# A helical minibinder against an odorant binding protein

The target, an odorant binding protein, ended in a phenylalanine whose ring lay within the binding site, among hydrophobic side chains from both loops and helices. A 64-residue minibinder met this site with two helices.

Target sequence: MSSLTELVVLLAVLSISTAKFDDSIISEDIRKLLKGLHDVCVSKTAVDEVLIEKLKDAEFTEDQKLKCYVQCLLVQTGSMDLAGHIDIEAAVELIPEQIRNAVIKDVNKCAKDSEQVAEHCDRAFATLKCLYSVNPDIYYVF

Starting binder: DQEFLEFLKKIVEELGRLVAEYYRKMQAGEGDPEQVKNTFYALATIYIPAKGMYVKHKKEIEAQ

Predicted complex (target, then binder):
Amino acid sequence: MSSLTELVVLLAVLSISTAKFDDSIISEDIRKLLKGLHDVCVSKTAVDEVLIEKLKDAEFTEDQKLKCYVQCLLVQTGSMDLAGHIDIEAAVELIPEQIRNAVIKDVNKCAKDSEQVAEHCDRAFATLKCLYSVNPDIYYVF
Amino acid sequence: DQEFLEFLKKIVEELGRLVAEYYRKMQAGEGDPEQVKNTFYALATIYIPAKGMYVKHKKEIEAQ
Repeated sequence: MSSLTELVVLLAVLSISTAKFDDSIISEDIRKLLKGLHDVCVSKTAVDEVLIEKLKDAEFTEDQKLKCYVQCLLVQTGSMDLAGHIDIEAAVELIPEQIRNAVIKDVNKCAKDSEQVAEHCDRAFATLKCLYSVNPDIYYVF
Repeated sequence: DQEFLEFLKKIVEELGRLVAEYYRKMQAGEGDPEQVKNTFYALATIYIPAKGMYVKHKKEIEAQ
């Protein structure tokens, strides 16, 4: 009896987490940009799209192609350079001003915690996992 | 490409406006609280890569 109740609660929580927003407010141009970024990084890494769908739900599959997909996104968006350095100052400037002060410490912590991870794809993935763990509300994968 | 830079600028401006609008809604308690909150954070999170591409592309053009 308690396990059925727990399952219903878990399904309700998962539904809330996966139903992030009303995407009807997202213009076609924004959708094209996000799709373009997605397609470029899928092409570069050959990652299985199923793993990206799982990642959208914060399921962090330990797959090297998925990790390199995340690294590709950070490079394409200017958050990581080709030498694998995460430019914290540049990354902070990308954050909307309304939440910048609230999340700066989290960004600094996650970049520092991941800094010693030598492999660039592993570092990018560890950074994303850290950011989700400290602030699940600021989490969107495309 | 200057045309693509203007496209990115347009997107960043649109997202910035939406982020500001949903921030106000969230603080004011307008609409469904969970839907407004989720929409705000989704917009804010989409803003980051869009802004990043704009800044990166602008720097690349200026370095030419």

Nothing was measured in the laboratory: structures and outcomes alike were computed. Each design was made from the best so far, the incumbent, and its replacements were carried forward only if it ranked higher.

## The second helix and the target's loops

The first design changed binder Ile46, which touched target Leu34 and Tyr140, to Met. Compared with the starting binder, it showed a predicted gain in affinity and became the incumbent. Methionine kept Leu34 and exchanged Tyr140 for target Phe21 and Ile26, suggesting that a longer, flexible chain reached further into this hydrophobic cluster.

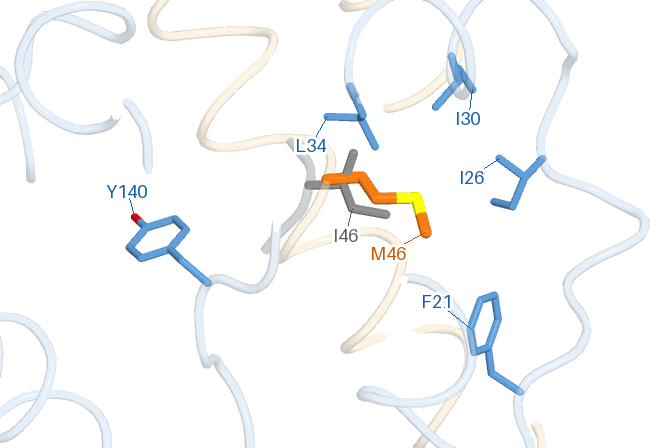
Ile46 to Met, with the old side chain gray, the new one orange, and target residues including Phe21, Ile26 and Leu34 blue. Each close-up shows one of several predicted models, with close polar atoms joined by dashes; the text follows the consensus of the predictions, so the two can differ.

Gln35 to His and Lys56 to Tyr altered residues that grazed target Lys20 to Asp22 and target Val75, Gln76 and Gly78, respectively. Against the incumbent, the pair was predicted to lose heavily on binding. His35 only brushed Asp22, Tyr56 found no lasting partner, and binder Val19 and Ile48 left target Pro96. The binder may have shifted, though neither replacement could be blamed alone.

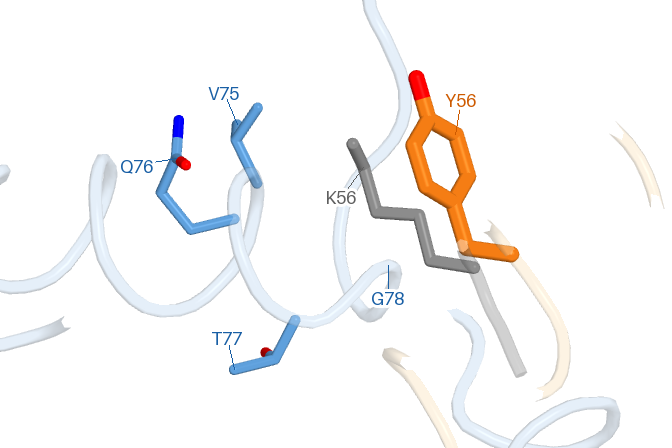
Lys56 to Tyr beside target Val75, Gln76, Thr77 and Gly78.

Ile48 to Ser shortened a side chain resting against target Leu94, Ile95 and Pro96. The modelled strength of binding persisted. Serine still touched Leu94 and hydrogen-bonded to its backbone, perhaps offsetting the lost hydrophobic contact.

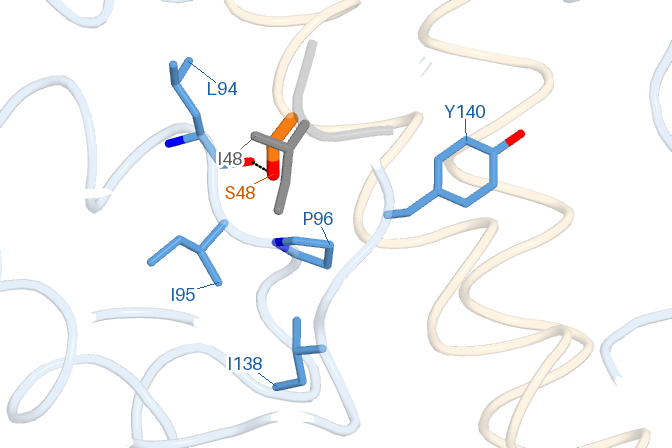
Ile48 to Ser near target Leu94, Ile95 and Pro96.

Phe40 to His replaced a ring that lay against target Ile99. In the prediction, this binder greatly underperformed the incumbent. Histidine gave up Ile99 for a hydrogen bond to the backbone of target Gln98, probably poor compensation for a buried nonpolar ring.

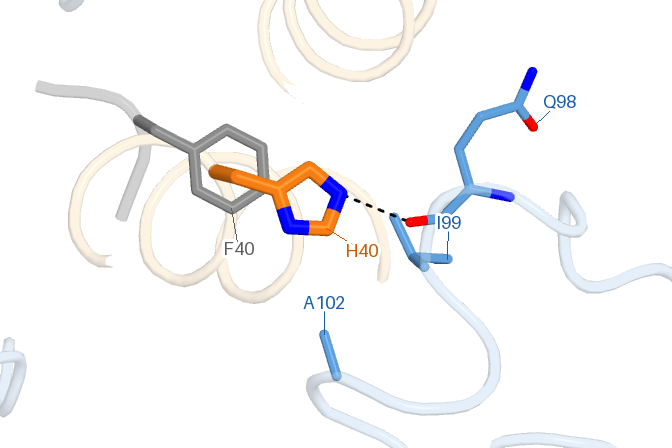
Phe40 to His with target Gln98, Ile99 and Ala102.

Tyr41 to Asn came with Ala44 to Leu; the tyrosine had contacted target Asp137 and Ile138, while the alanine skimmed target Pro96 and Ile99. The variant was computed to perform worse than the incumbent. Asn41 hydrogen-bonded to the target backbone at Asp137 and Tyr139, and Leu44 met target Pro96, Ile99 and Tyr140, but binder Ile48 lost target Ile95 and Pro96. Either the missing ring or crowding by leucine could have been responsible.

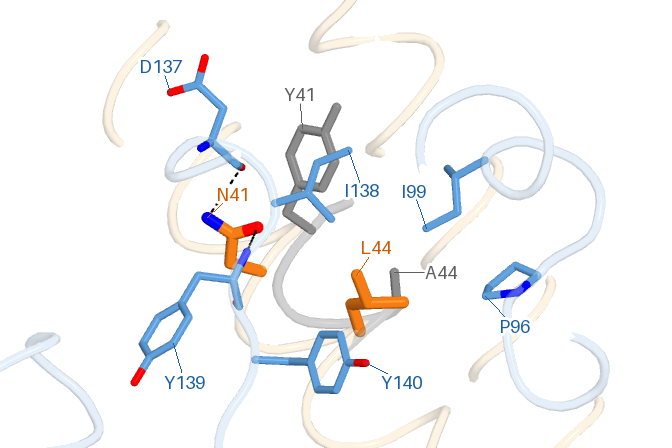
Tyr41 to Asn and Ala44 to Leu among target Pro96, Ile99 and Asp137 through Tyr140.

Asn38 to Tyr, at a contact with target Lys20 and Phe21, was paired with Met46 to Val, at the cluster of target Phe21, Ile26 and Leu34. Relative to the incumbent, the binder showed a predicted loss of affinity. Tyr38 scarcely reached Lys20, and Val46 fell back to the partners of the original isoleucine. Shorter reach was a plausible cause, but the tyrosine may have contributed.

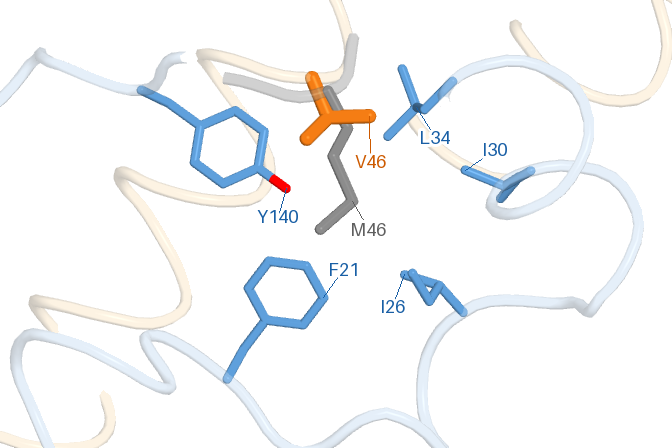
Met46 to Val with target Phe21, Ile26, Leu34 and Tyr140.

## The target helix from Asp29 to Leu37

Leu15 to Gln, on the binder's first helix, changed a neighbour of target Ile30. It was predicted to tie with the incumbent on binding. Glutamine kept that contact, and although binder Glu14 lost its hydrogen bond to target Ser27, the position appeared to tolerate polarity.

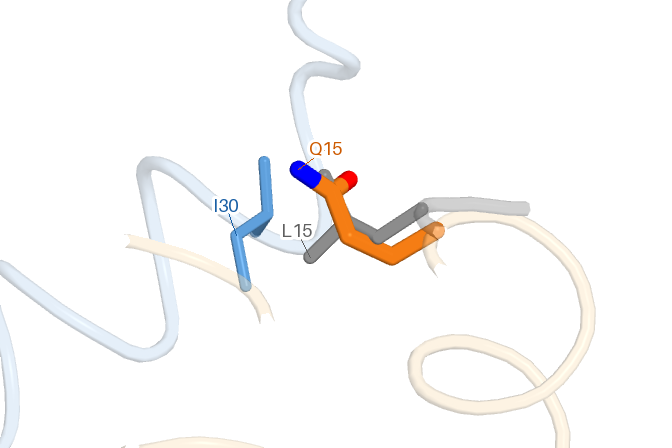
Leu15 to Gln beside target Ile30.

Met53 to Ile altered a second-helix residue touching target Leu33 and Thr77. Computed binding strength held steady. Isoleucine kept Leu33 and traded Thr77 for target Leu37, apparently an even exchange of nonpolar contacts.

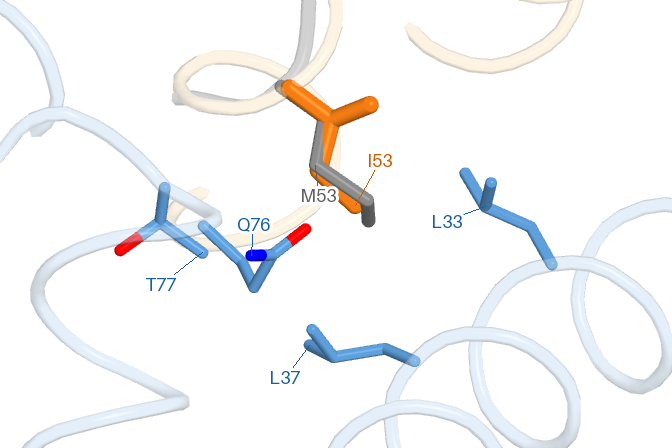
Met53 to Ile near target Leu33, Leu37 and Thr77.

## The target's C-terminal tail and its surroundings

Tyr23 to Trp, on the first helix, and Thr45 to Asn, on the second, replaced residues touching target Gln98 and Tyr140, respectively. The binder outperformed the incumbent in the prediction, and both replacements were carried forward. Each kept its old partner, while Trp23 added target Ile99 and Asn45 hydrogen-bonded to the backbone of target Ile138. The broader ring, the new bond or both might have helped.

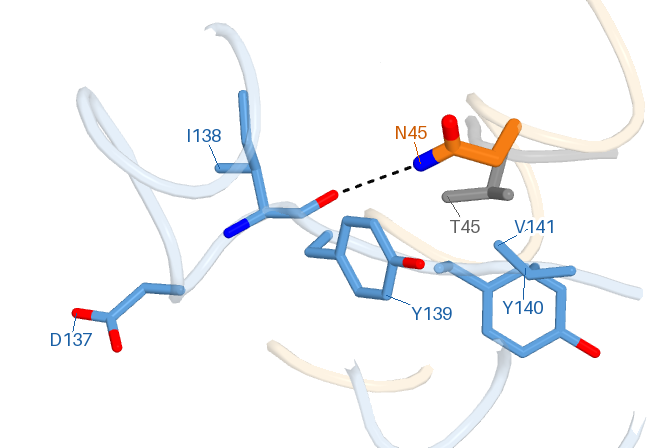
Thr45 to Asn alongside target Asp137 through Val141.

Pro49 to Ile changed a second-helix residue set against target Thr77 and the terminal Phe142. This variant was predicted to perform better than the incumbent and took its place. Isoleucine retained both partners and added target Leu34 and Leu37, while binder Lys37 formed a salt bridge with target Asp137. It probably filled the hydrophobic space more fully, and removing proline may also have steadied the helix.

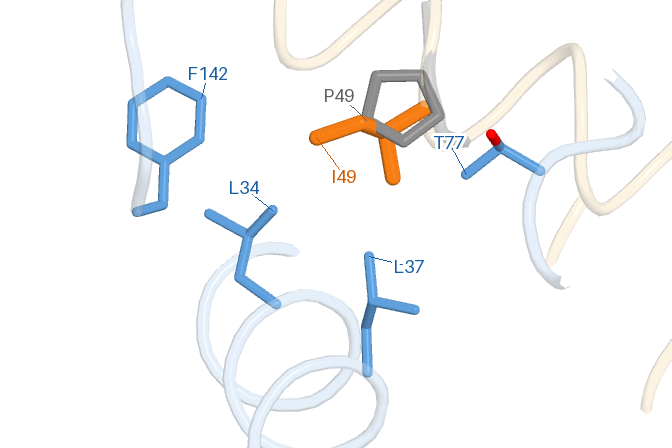
Pro49 to Ile among target Leu34, Leu37, Thr77 and Phe142.

## The target loops around Asp22 and Gln98

Ala20 to Ser was combined with Thr39 to Glu; the first-helix alanine had grazed target Gln98, and the second-helix threonine had hydrogen-bonded to the backbone of target Asp22. The design showed lower predicted affinity than the incumbent. Ser20 hydrogen-bonded to Gln98, while Glu39 lay against target Phe21 and Ile25 with its charge close to Asp22. Repulsion and the lost backbone bond were plausible causes, although the glutamate was never tested alone.

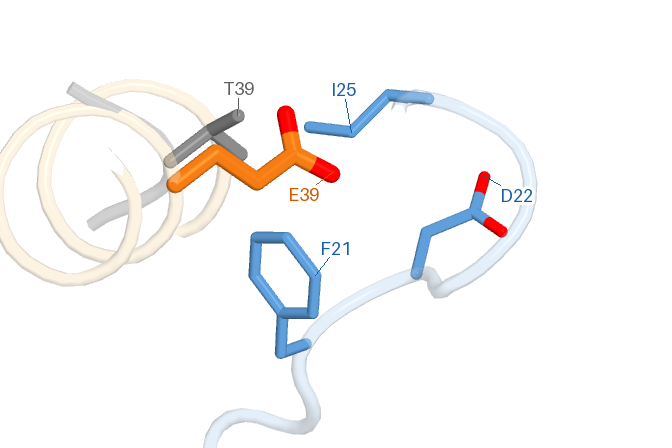
Thr39 to Glu with target Phe21, Asp22 and Ile25.

Trp23 to Leu removed the ring spanning target Gln98 and Ile99. The prediction was a tie on binding. Leucine touched only Gln98, suggesting that tryptophan's reach to Ile99 was dispensable in this incumbent.

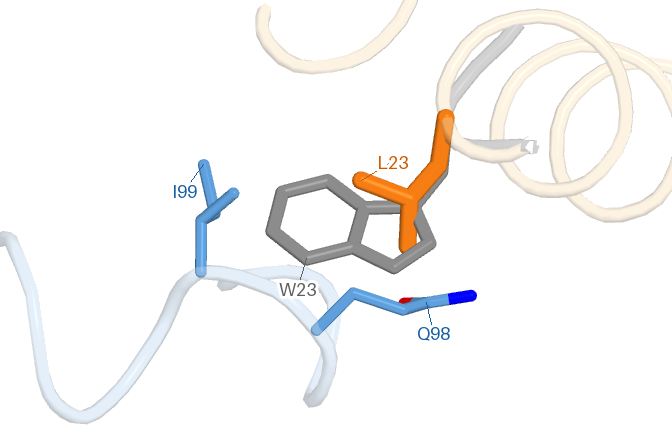
Trp23 to Leu beside target Gln98 and Ile99.

## The first-helix edge and the hydrophobic centre

Phe7 to Lys replaced a first-helix ring lying on target Asp29 and Leu33. The expected strength of binding was maintained. Lysine made only glancing contact with Asp29, so the ring's contacts seemed to have contributed little.

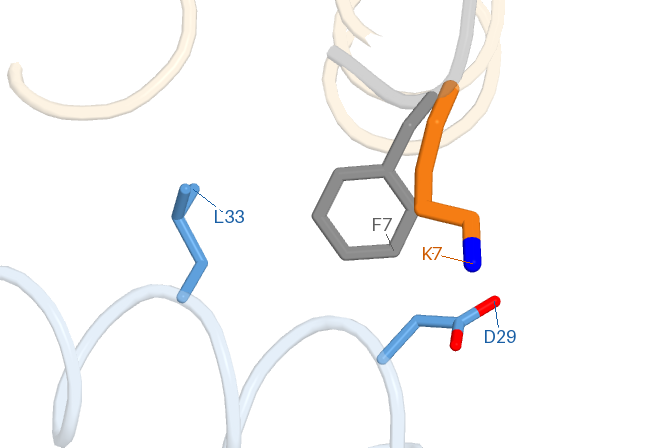
Phe7 to Lys near target Asp29 and Leu33.

Phe7 to Ile, at the same position, accompanied Ala42 to Leu, where a methyl group had nestled among target Phe21, Tyr140 and Phe142. The binder was computed to underperform the incumbent by a wide margin. Ile7 had no stable target contact, Leu42 lost Phe142, and binder Asn38 parted from target Lys20. Since position 7 had tolerated losing its ring, crowding at position 42 was the likelier explanation, though it was not isolated.

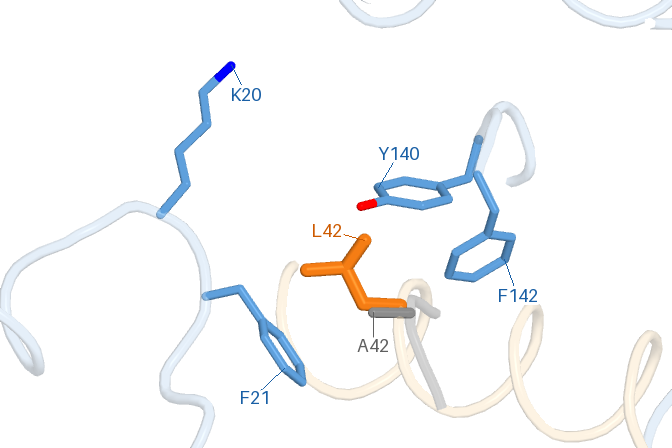
Ala42 to Leu among target Lys20, Phe21, Tyr140 and Phe142.

Tyr47 to Phe took the hydroxyl from a second-helix ring touching target Pro96. The variant was predicted to perform on par with the incumbent. The ring moved to target Leu94 and Ile95 while binder Trp23 and Phe40 picked up Pro96, a rearrangement that apparently balanced out.

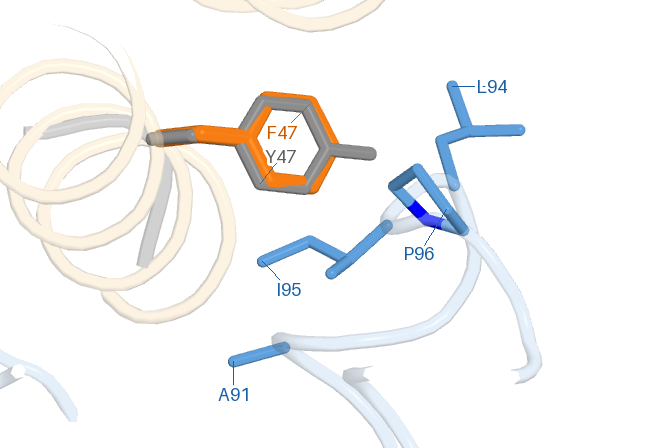
Tyr47 to Phe with target Ala91, Leu94, Ile95 and Pro96.

Met46 to Leu altered a residue that by then contacted target Phe21, Ile26, Leu34 and Phe142. Compared with the incumbent, the binder lost predicted affinity. Leucine touched target Leu34 and Tyr140, just as isoleucine and valine had, supporting the inference that branched chains lacked the reach this cluster needed.

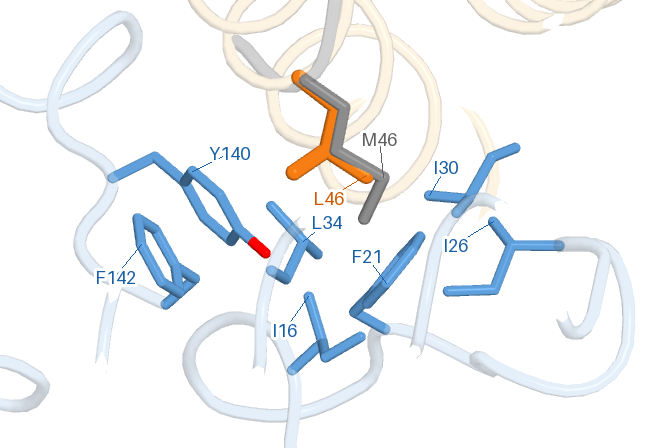
Met46 to Leu among target Phe21, Ile26, Leu34, Tyr140 and Phe142.

Phe7 to Trp, over target Asp29 and Leu33, was joined by Asn45 to Thr; the asparagine had touched target Tyr140 and Phe142 and bonded to the backbone of target Ile138. The pair was expected to tie with the incumbent on binding. Trp7 added target Lys32 and a hydrogen bond to Asp29, while Thr45 kept both aromatic neighbours but lost the backbone bond. The effects may have been small or may have cancelled.

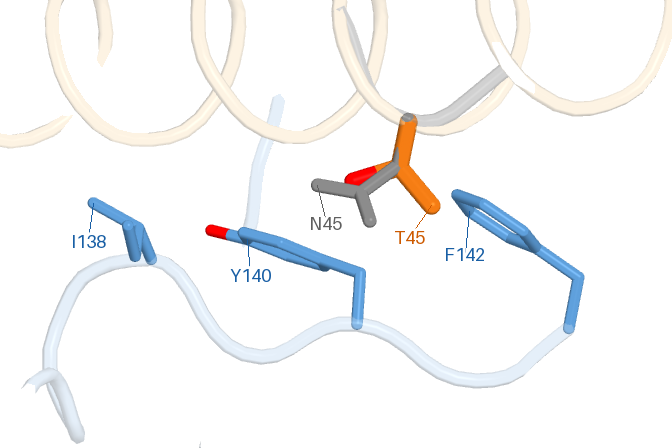
Asn45 to Thr beside target Ile138, Tyr140 and Phe142.

## The interface as a whole

The best design carried Tyr23 to Trp, Thr45 to Asn, Ile46 to Met and Pro49 to Ile. It ranked far above the start in predicted binding, with a confidently modelled interface.

Final binder: DQEFLEFLKKIVEELGRLVAEYWRKMQAGEGDPEQVKNTFYALANMYIIAKGMYVKHKKEIEAQ

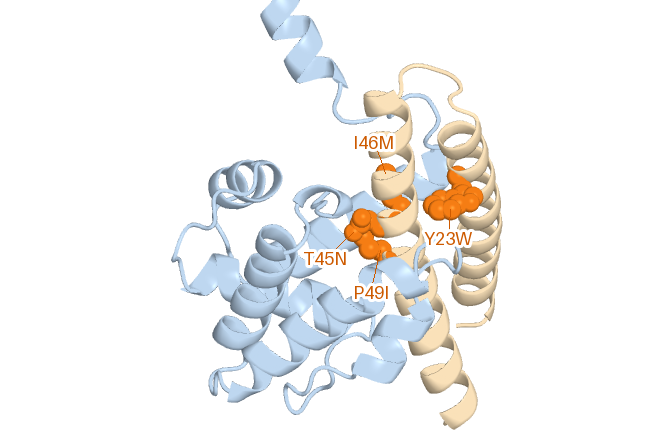
The final complex, with the target pale blue, the binder pale orange and the side chains that differ from the start as orange spheres.

The predictions favoured a second helix fitted closely to the target's hydrophobic surface. The clearest preferences were a long, unbranched methionine at binder position 46, reaching target Phe21 and Ile26; isoleucine over proline at 49, against target Leu34 and Leu37; and a nonpolar ring at 40, against target Ile99. Paired replacements suggested, less firmly, keeping a small Ala42 between the target's rings, Tyr41 with a small Ala44, and neutral backbone-bonding residues at 38 and 39. Trp23 and Asn45 helped together, although neither appeared indispensable, and binder positions 7, 15, 47, 48 and 53 each accepted an alternative.

The predictions disfavoured branched chains at 46 and histidine at 40, as well as designs with added bulk at 42, an acid near target Asp22, or His35 combined with Tyr56. Several losing designs gained hydrogen bonds, so a new polar contact was a less reliable guide to predicted binding than hydrophobic fit.